Side-chain substitutions in a nanobody modelled against a Verrucomicrobiota acylphosphatase

A protein surface crowded with charged side chains is well hydrated, and a binder has to replace the favorable contacts with water that it removes. This was the problem posed by a largely helical site on an acylphosphatase from Verrucomicrobiota, where glutamates, lysines and an arginine surrounded a few uncharged residues. All structures were models, and any gain, loss or retention of binding was assessed by computation rather than measured.

Target sequence: MSEQKIETEVWFSGLVQGVGFRYETLKVAKGYEVTGFVENLSDGRVHLLAQGDPTETKEFVEAVGERLSDYIRDTQQQSHPCESSLGSFQIRR

Starting nanobody (VHH) sequence: DVQLVESGGGLVQPGGSLRLSCAASESYIRYLPMAWYRQGPGEQRELVAVIRIRDRTEYADSVKGRFTISRDNAKNMVYLLMSNLRPEDTAVYYCNRRNRGPWGQGTQVTVSS

A model of the two together, with the target as the first chain:
Amino acid sequence: MSEQKIETEVWFSGLVQGVGFRYETLKVAKGYEVTGFVENLSDGRVHLLAQGDPTETKEFVEAVGERLSDYIRDTQQQSHPCESSLGSFQIRR
Amino acid sequence: DVQLVESGGGLVQPGGSLRLSCAASESYIRYLPMAWYRQGPGEQRELVAVIRIRDRTEYADSVKGRFTISRDNAKNMVYLLMSNLRPEDTAVYYCNRRNRGPWGQGTQVTVSS
């Protein structure tokens, strides 16, 4: 019942900036019980940080990858226990 | 900003079947978890079934084995096929994005002999 929440970070490479990636990620997040953020990085990647129950967070990250697959060339990902939950899911600028 | 409209309810005898439909306004609902809820007289709204990405499904214990949630992404539709209906399934049924408001009008299902 009570599970340790996880924090998953994902770095998307490809034609991922300037294509509405962050706004589409926010739309997907509305269907999942996750907190975190999505942001553009100065090196051209998009960084996603998602927090929640392990299964919910995994499904959310998979949904983002599937939704935006046409733009993504490569994905790097790591997860660890969530130490401090954010209050919402938002675009970070 | 997905608009959802429920339909397909009605009066049915115990043991009967009914298929509820939920029409969605957005074509990308295939990437969102979608759910059916129900609310009986004087009761709180309860989760009945969930369909997730790659069509993974979850059901409330009270309906497992009798109800099937599905979707047709080409038509932007979510369905609830209800079989072997019982009087206790009588309720207004709602389609929603996993407990996200606002709620629609719902569709009434009445199971009586």

Residues were numbered sequentially along each chain, without an antibody numbering scheme. Substitutions always refer to the binder. Each variant was built on the running best and compared with it.

The first variant carried Y31->D in CDR1. The starting design had no reliable binding geometry, so no contacts could be assigned to the tyrosine. The predicted interface was likely worse than that of the start, and the substitution was dropped. The aspartate variant could not be placed reliably either, which left the decline without a structural explanation.

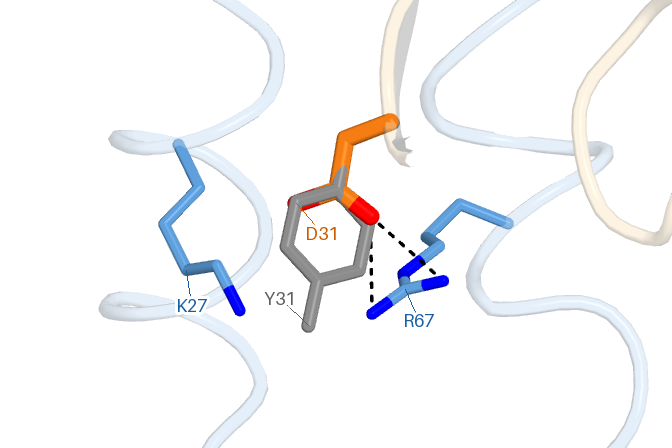
Y31->D near target K27 and R67, with the old binder laid onto the new pose; in all close-ups the old side chain is gray, the new one orange and target residues blue. Only one of the repeated predictions is pictured each time, with dashes for its possible hydrogen bonds; the text follows the consensus of the predictions, so the two can differ.

L32->Y replaced the neighboring CDR1 leucine, whose contacts were likewise undefined. Introducing it raised the predicted affinity greatly, and this variant became the running best. The binder now adopted a well-defined position, with its Y32 lying against target V28 and G31 and hydrogen bonding to the backbone of target K27. Glycine leaves the main chain exposed, so a flat ring with a polar tip probably suited this patch and anchored the loop.

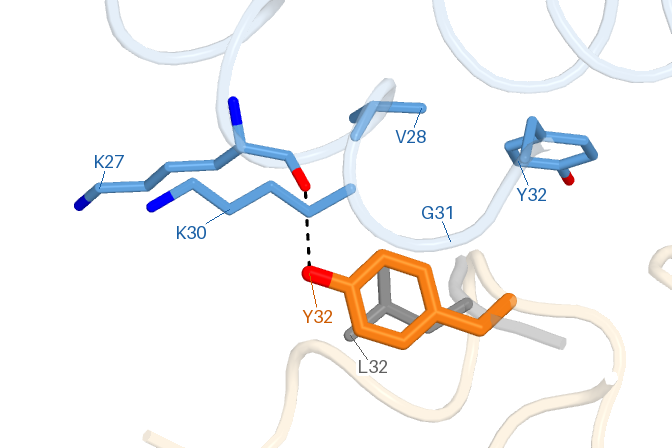
L32->Y with target K27, V28, K30, G31 and Y32.

I53->V shortened a CDR2 residue that rested against target E62 and A63. After this substitution the predicted affinity was lower, and isoleucine was kept. Valine reached only A63. Binder R54 also lost its salt bridge to target E62, although binder Y28 gained a hydrogen bond to target K27. The smaller side chain probably covered too little of the helix.

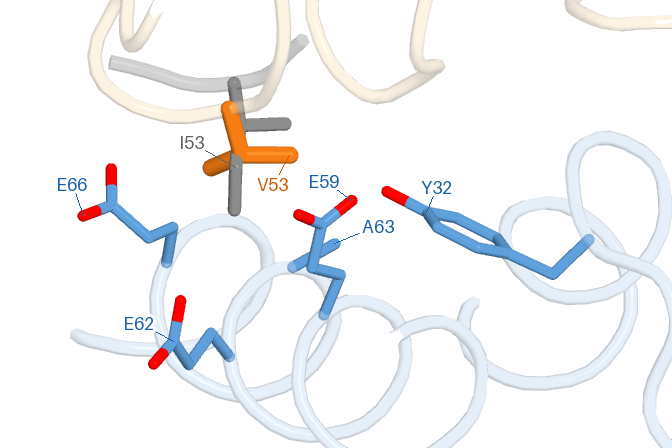
I53->V with target Y32, E59, E62, A63 and E66.

Y32->N exchanged the binder tyrosine that contacted target K27, V28 and G31 for a small amide. The variant was predicted to be a far weaker binder than the running best and was discarded. It no longer docked in a dependable way. Asparagine can form hydrogen bonds, but it presumably lacked the reach and flat surface needed here.

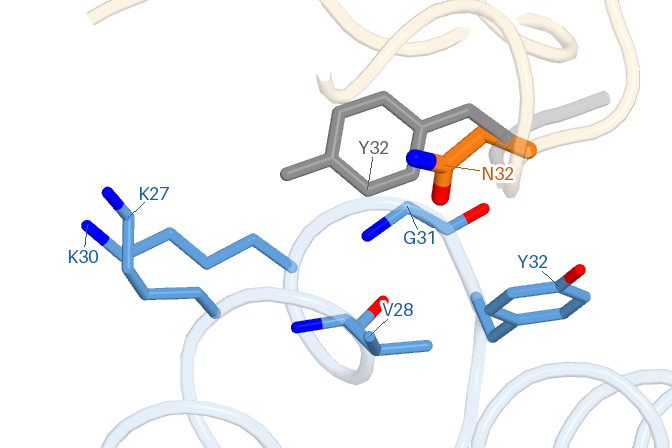
Y32->N with target K27, V28, K30, G31 and Y32.

Y31->F/P33->G/N99->K altered CDR1 and CDR3 together. Binder Y31 had lain against target E66 and R67 while its backbone hydrogen bonded to target Y32. Binder P33 had touched that same target tyrosine, and binder N99 had touched target E33. The modelled interface was likely much worse than that of the running best, and none of the substitutions was retained. No settled binding mode remained. Removing a hydroxyl, loosening the backbone or adding a charge could each have contributed, but their effects could not be separated.

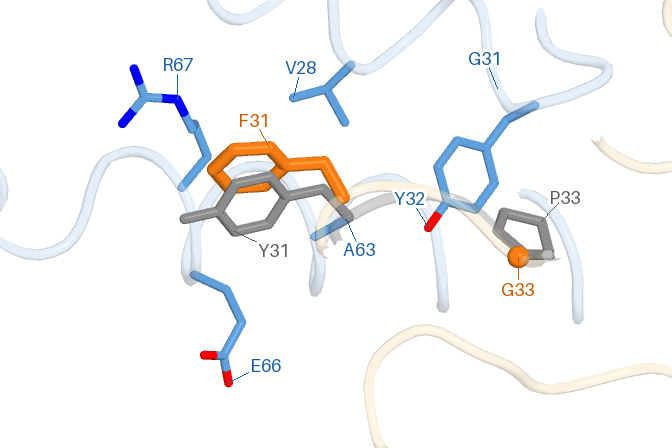
Y31->F and P33->G with target V28, G31, Y32, A63, E66 and R67, the variant laid onto the earlier design's pose.

Y31->M changed only the tyrosine that lay against target E66 and R67. Introducing methionine sharply lowered the expected affinity, so tyrosine stayed. The model again failed to position the binder reliably. A flexible thioether was probably a poor replacement for a rigid, polar ring spread over two long charged side chains.

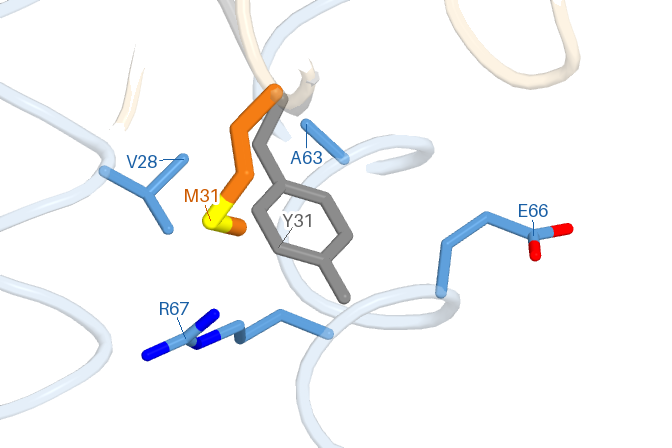
Y31->M with target V28, A63, E66 and R67.

R100->K replaced a CDR3 arginine that hydrogen bonded to the backbone of target K30. Afterwards the predicted affinity was about the same, and the running best was unchanged. Lysine bonded to the backbone of target Y32 instead and rested against target Y32 and E33, while binder Y32 picked up a contact with target K30. Either long cation could apparently find a backbone partner here.

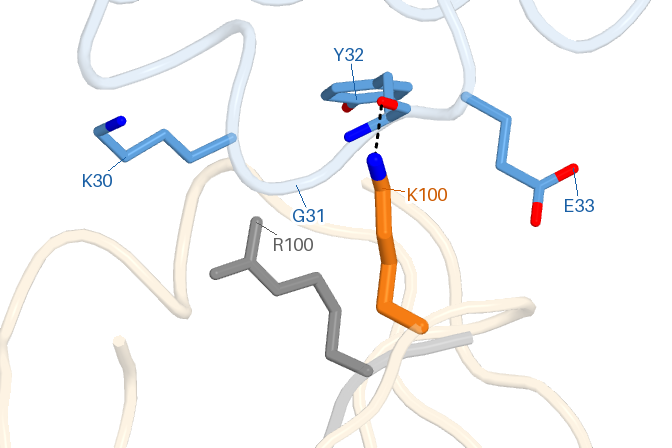
R100->K with target K30, G31, Y32 and E33.

P33->N removed the CDR1 proline that sat against target Y32. This variant was computed to bind far more weakly than the running best and was set aside. Its placement on the target became uncertain. Proline offers a nonpolar ring and restricts the backbone, so it may have both covered the target tyrosine and held binder Y31 and Y32 in position. Such a role would also fit the earlier variant containing glycine here.

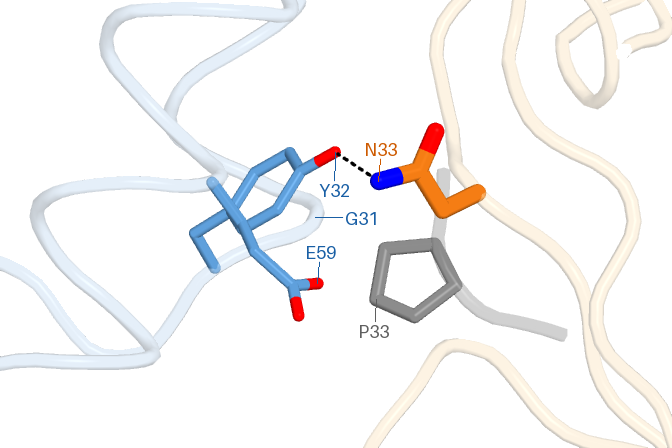
P33->N with target G31, Y32 and E59.

I53->L moved the branch point of the side chain touching target E62 and A63. The predicted interface was likely better, and the variant became the running best. Leucine kept both contacts and extended to target E66, while binder E26 gained a salt bridge with target K27. Branching farther from the backbone probably let leucine cover the alanine and the nonpolar stems of the glutamates more fully than isoleucine or valine.

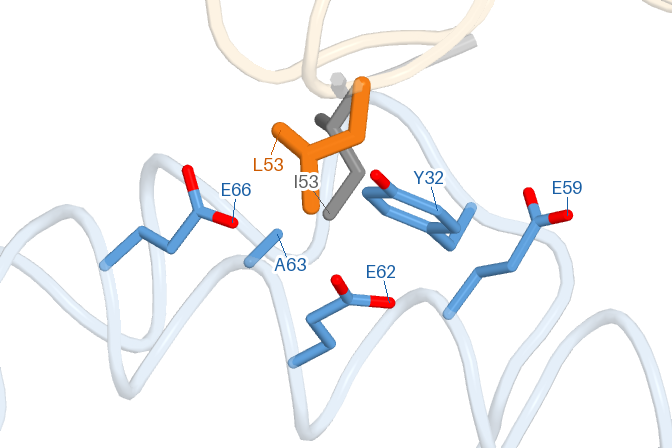
I53->L with target Y32, E59, E62, A63 and E66.

E58->D shortened a CDR2 residue with no persistent contact to the target. Introducing it left the predicted affinity essentially unchanged, and it was not adopted. Aspartate also stayed clear of the target, as expected for a charge-conserving change outside the interface.

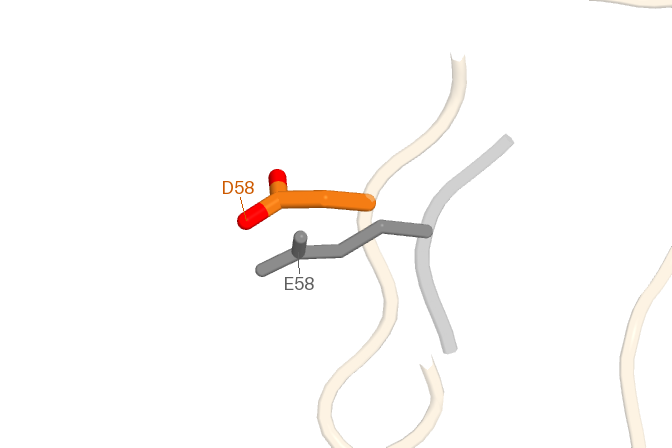
E58->D, with no target residue close enough to be drawn.

L53->Y put an aromatic ring in place of the leucine contacting target E62, A63 and E66. After the change the modelled affinity was lower, and leucine was retained. Tyrosine touched the same residues and added a hydrogen bond to E66, so the contacts did not explain the decline. A medium-sized aliphatic group may simply have fitted the space better.

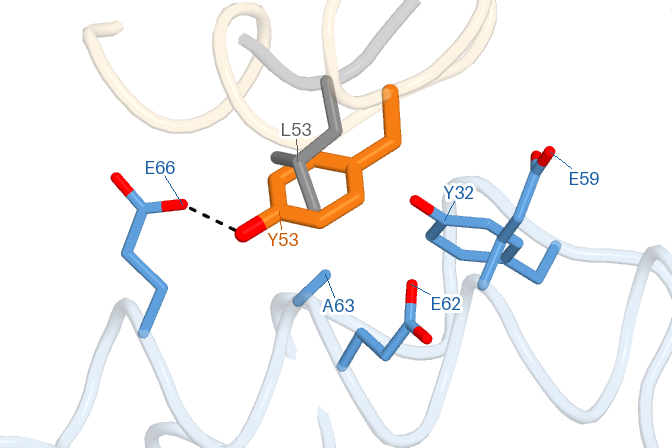
L53->Y with target Y32, E59, E62, A63 and E66.

Y28->F/R97->I/R100->K combined changes in CDR1 and CDR3. Binder Y28 had touched target E24 and K27 and hydrogen bonded to E24. Binder R97 and R100 had both bonded to the backbone of target K30, and R100 also to that of target Y32. The variant was predicted to be a stronger binder, and all three substitutions were carried forward. F28 now lay against target K27, V28 and R67, while I97 and K100 rested on target G31, with K100 keeping the bond to the K30 backbone. Better nonpolar coverage around V28 and G31 was a plausible cause. R100->K alone had been neutral in an earlier design, but no single substitution could be credited.

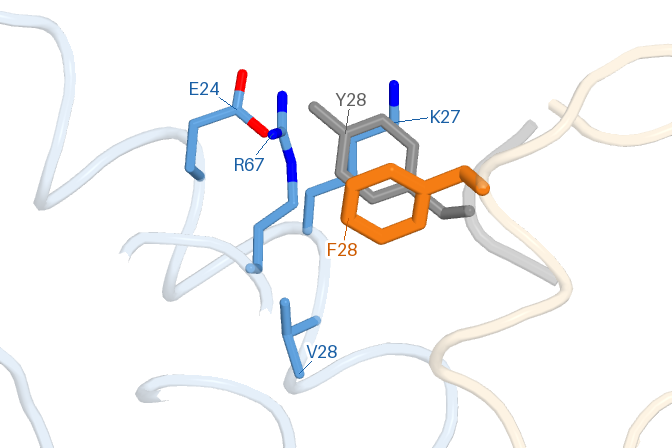
Y28->F with target E24, K27, V28 and R67.

Y32->F removed the hydroxyl from the binder ring that covered target V28 and G31 and bonded to the K27 backbone. The computed interface was likely worse than that of the running best, so tyrosine was kept. Phenylalanine preserved the packing but lost the hydrogen bond. In CDR3, N99 let go of target E33, and K100 traded its bond to the target K30 backbone for one to the target Y32 backbone and a salt bridge with E33. Together with the leucine and asparagine results, this suggested that the ring supported docking and the hydroxyl strengthened it.

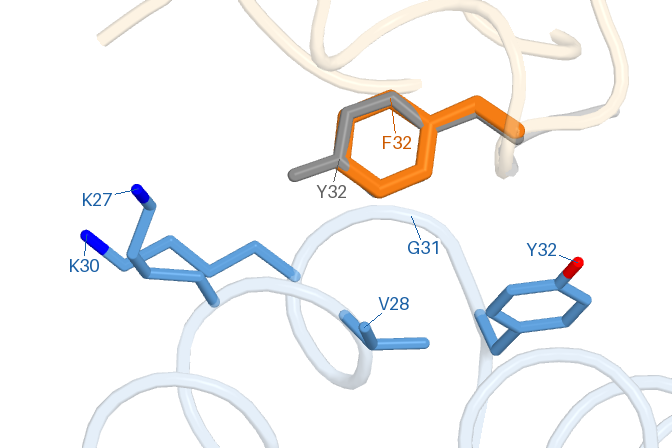
Y32->F with target K27, V28, K30, G31 and Y32.

R54->K exchanged the CDR2 cation that formed a salt bridge with target E66. Introducing lysine kept the expected affinity about level, and arginine remained in the running best. The salt bridge survived, although binder L53 lost contact with E66 and binder N99 lost its hydrogen bond to target E33. The charge appeared to matter more than the group carrying it.

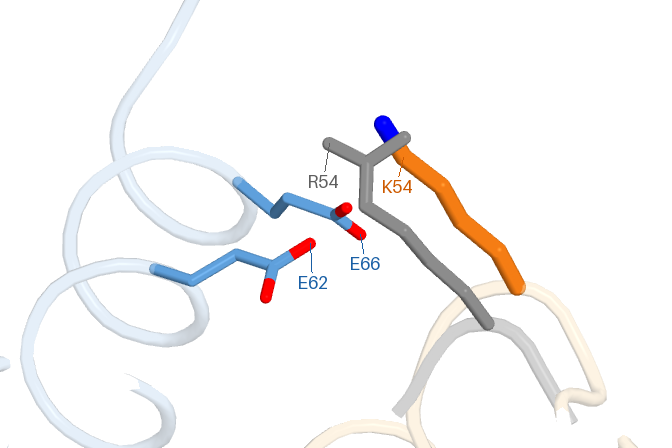
R54->K with target E62 and E66.

R52->K made the same exchange at a CDR2 residue that lay against target E59 and formed a salt bridge with it. After this substitution the predicted affinity was higher, and the variant became the running best. Lysine kept both interactions, while binder R98 gained a salt bridge to E59 and binder R56 lost one. The slimmer side chain may have allowed a better arrangement of cations around this glutamate, though its own contacts did not account for the gain.

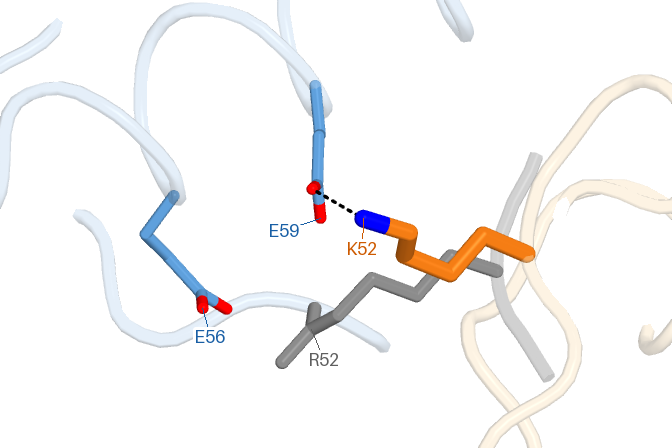
R52->K with target E56 and E59.

I97->L reshaped the CDR3 side chain resting on target G31. The variant was predicted to be a weaker binder than the running best and was not kept. Leucine only grazed target K30 and G31, and binder K100 also lost its contact with G31. Isoleucine branches close to the backbone, which probably placed its bulk nearer this flat patch. The preference was the reverse of that at binder position 53.

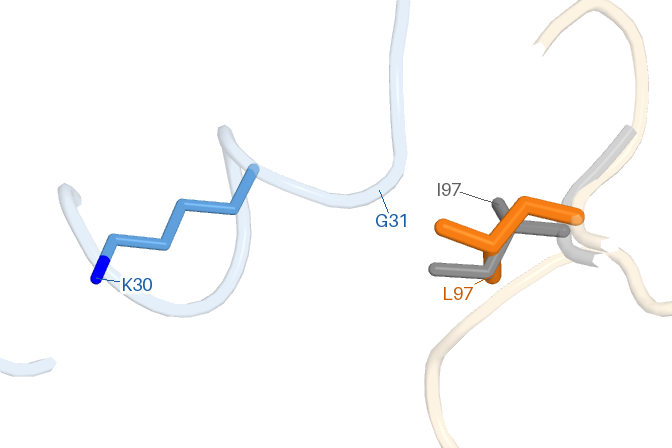
I97->L with target K30 and G31.

R98->N neutralized a CDR3 residue that formed salt bridges with target E56 and E59. The predicted interface was likely equal to that of the running best, which kept its arginine. Asparagine hydrogen bonded to target E56 and to the backbone of target G31, while binder I97 lost its contact with G31 and binder K100 its bond to the target K30 backbone. The new hydrogen bonds may have offset these losses and the missing salt bridges.

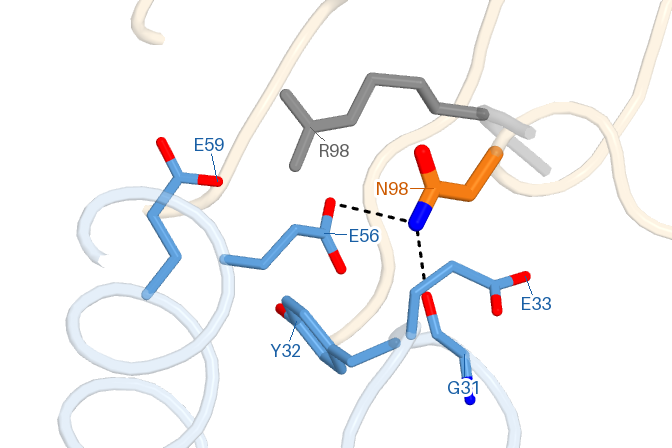
R98->N with target G31, Y32, E33, E56 and E59.

E58->D was tested again in the updated binder, where the glutamate still had no lasting target contact. Introducing it once more preserved the predicted affinity, and it was not adopted. Aspartate made no steady contact either. Binder K52 no longer packed against target E59 and binder K100 lost its bond to the target K30 backbone, without evident cost.

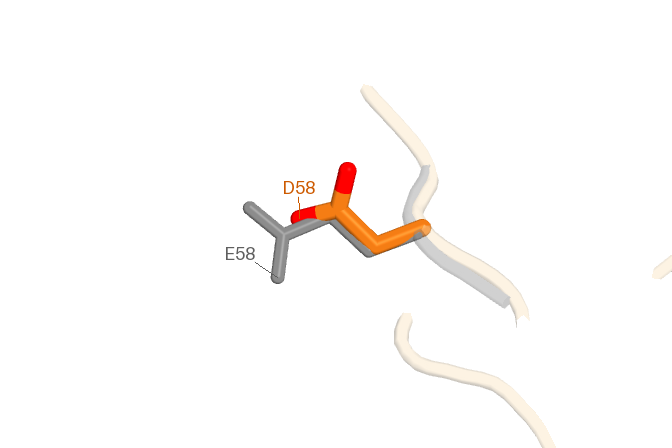
E58->D in the updated binder, with no target residue near enough to be drawn.

The overall best design carried Y28->F/L32->Y/R52->K/I53->L/R97->I/R100->K. It was predicted to bind far better than the start, with a confidently modelled interface.

Final nanobody sequence: DVQLVESGGGLVQPGGSLRLSCAASESFIRYYPMAWYRQGPGEQRELVAVIKLRDRTEYADSVKGRFTISRDNAKNMVYLLMSNLRPEDTAVYYCNIRNKGPWGQGTQVTVSS

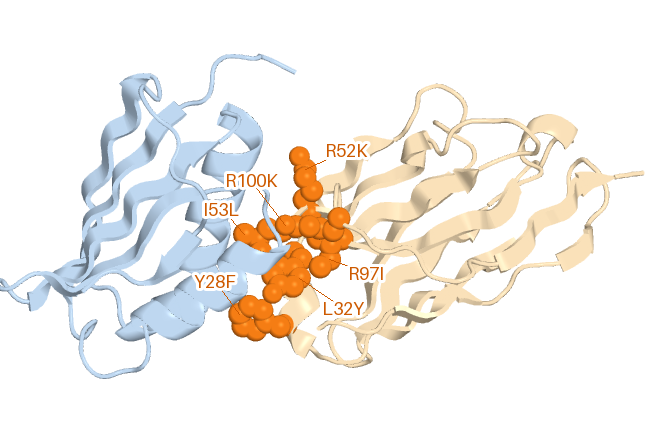
The whole final complex, with the target pale blue, the binder pale orange and side chains that differ from the start shown as orange spheres.

The predictions favored an interface built around binder Y31, Y32 and P33. Position 32 called for a ring over target V28 and G31 with a hydroxyl reaching the K27 backbone. Position 31 favored tyrosine against target E66 and R67, and position 33 favored proline against target Y32. Around this core, the models preferred leucine at 53 beside target A63 and isoleucine at 97 on target G31. Phenylalanine at 28 fitted as well, although it was never tested alone.

The acidic parts of the site were met by binder cations: K52 at target E59, R54 at E66, R56 at E62, R98 at E56 and E59, and K100 at E33. Lysine was favored over arginine at 52, either served at 54 and 100, and 98 also tolerated asparagine. Position 58 accepted either acidic residue. The predictions argued most strongly against losing the rings at binder positions 31 to 33, and also against removing the hydroxyl at 32, placing valine or tyrosine at 53, or using leucine at 97.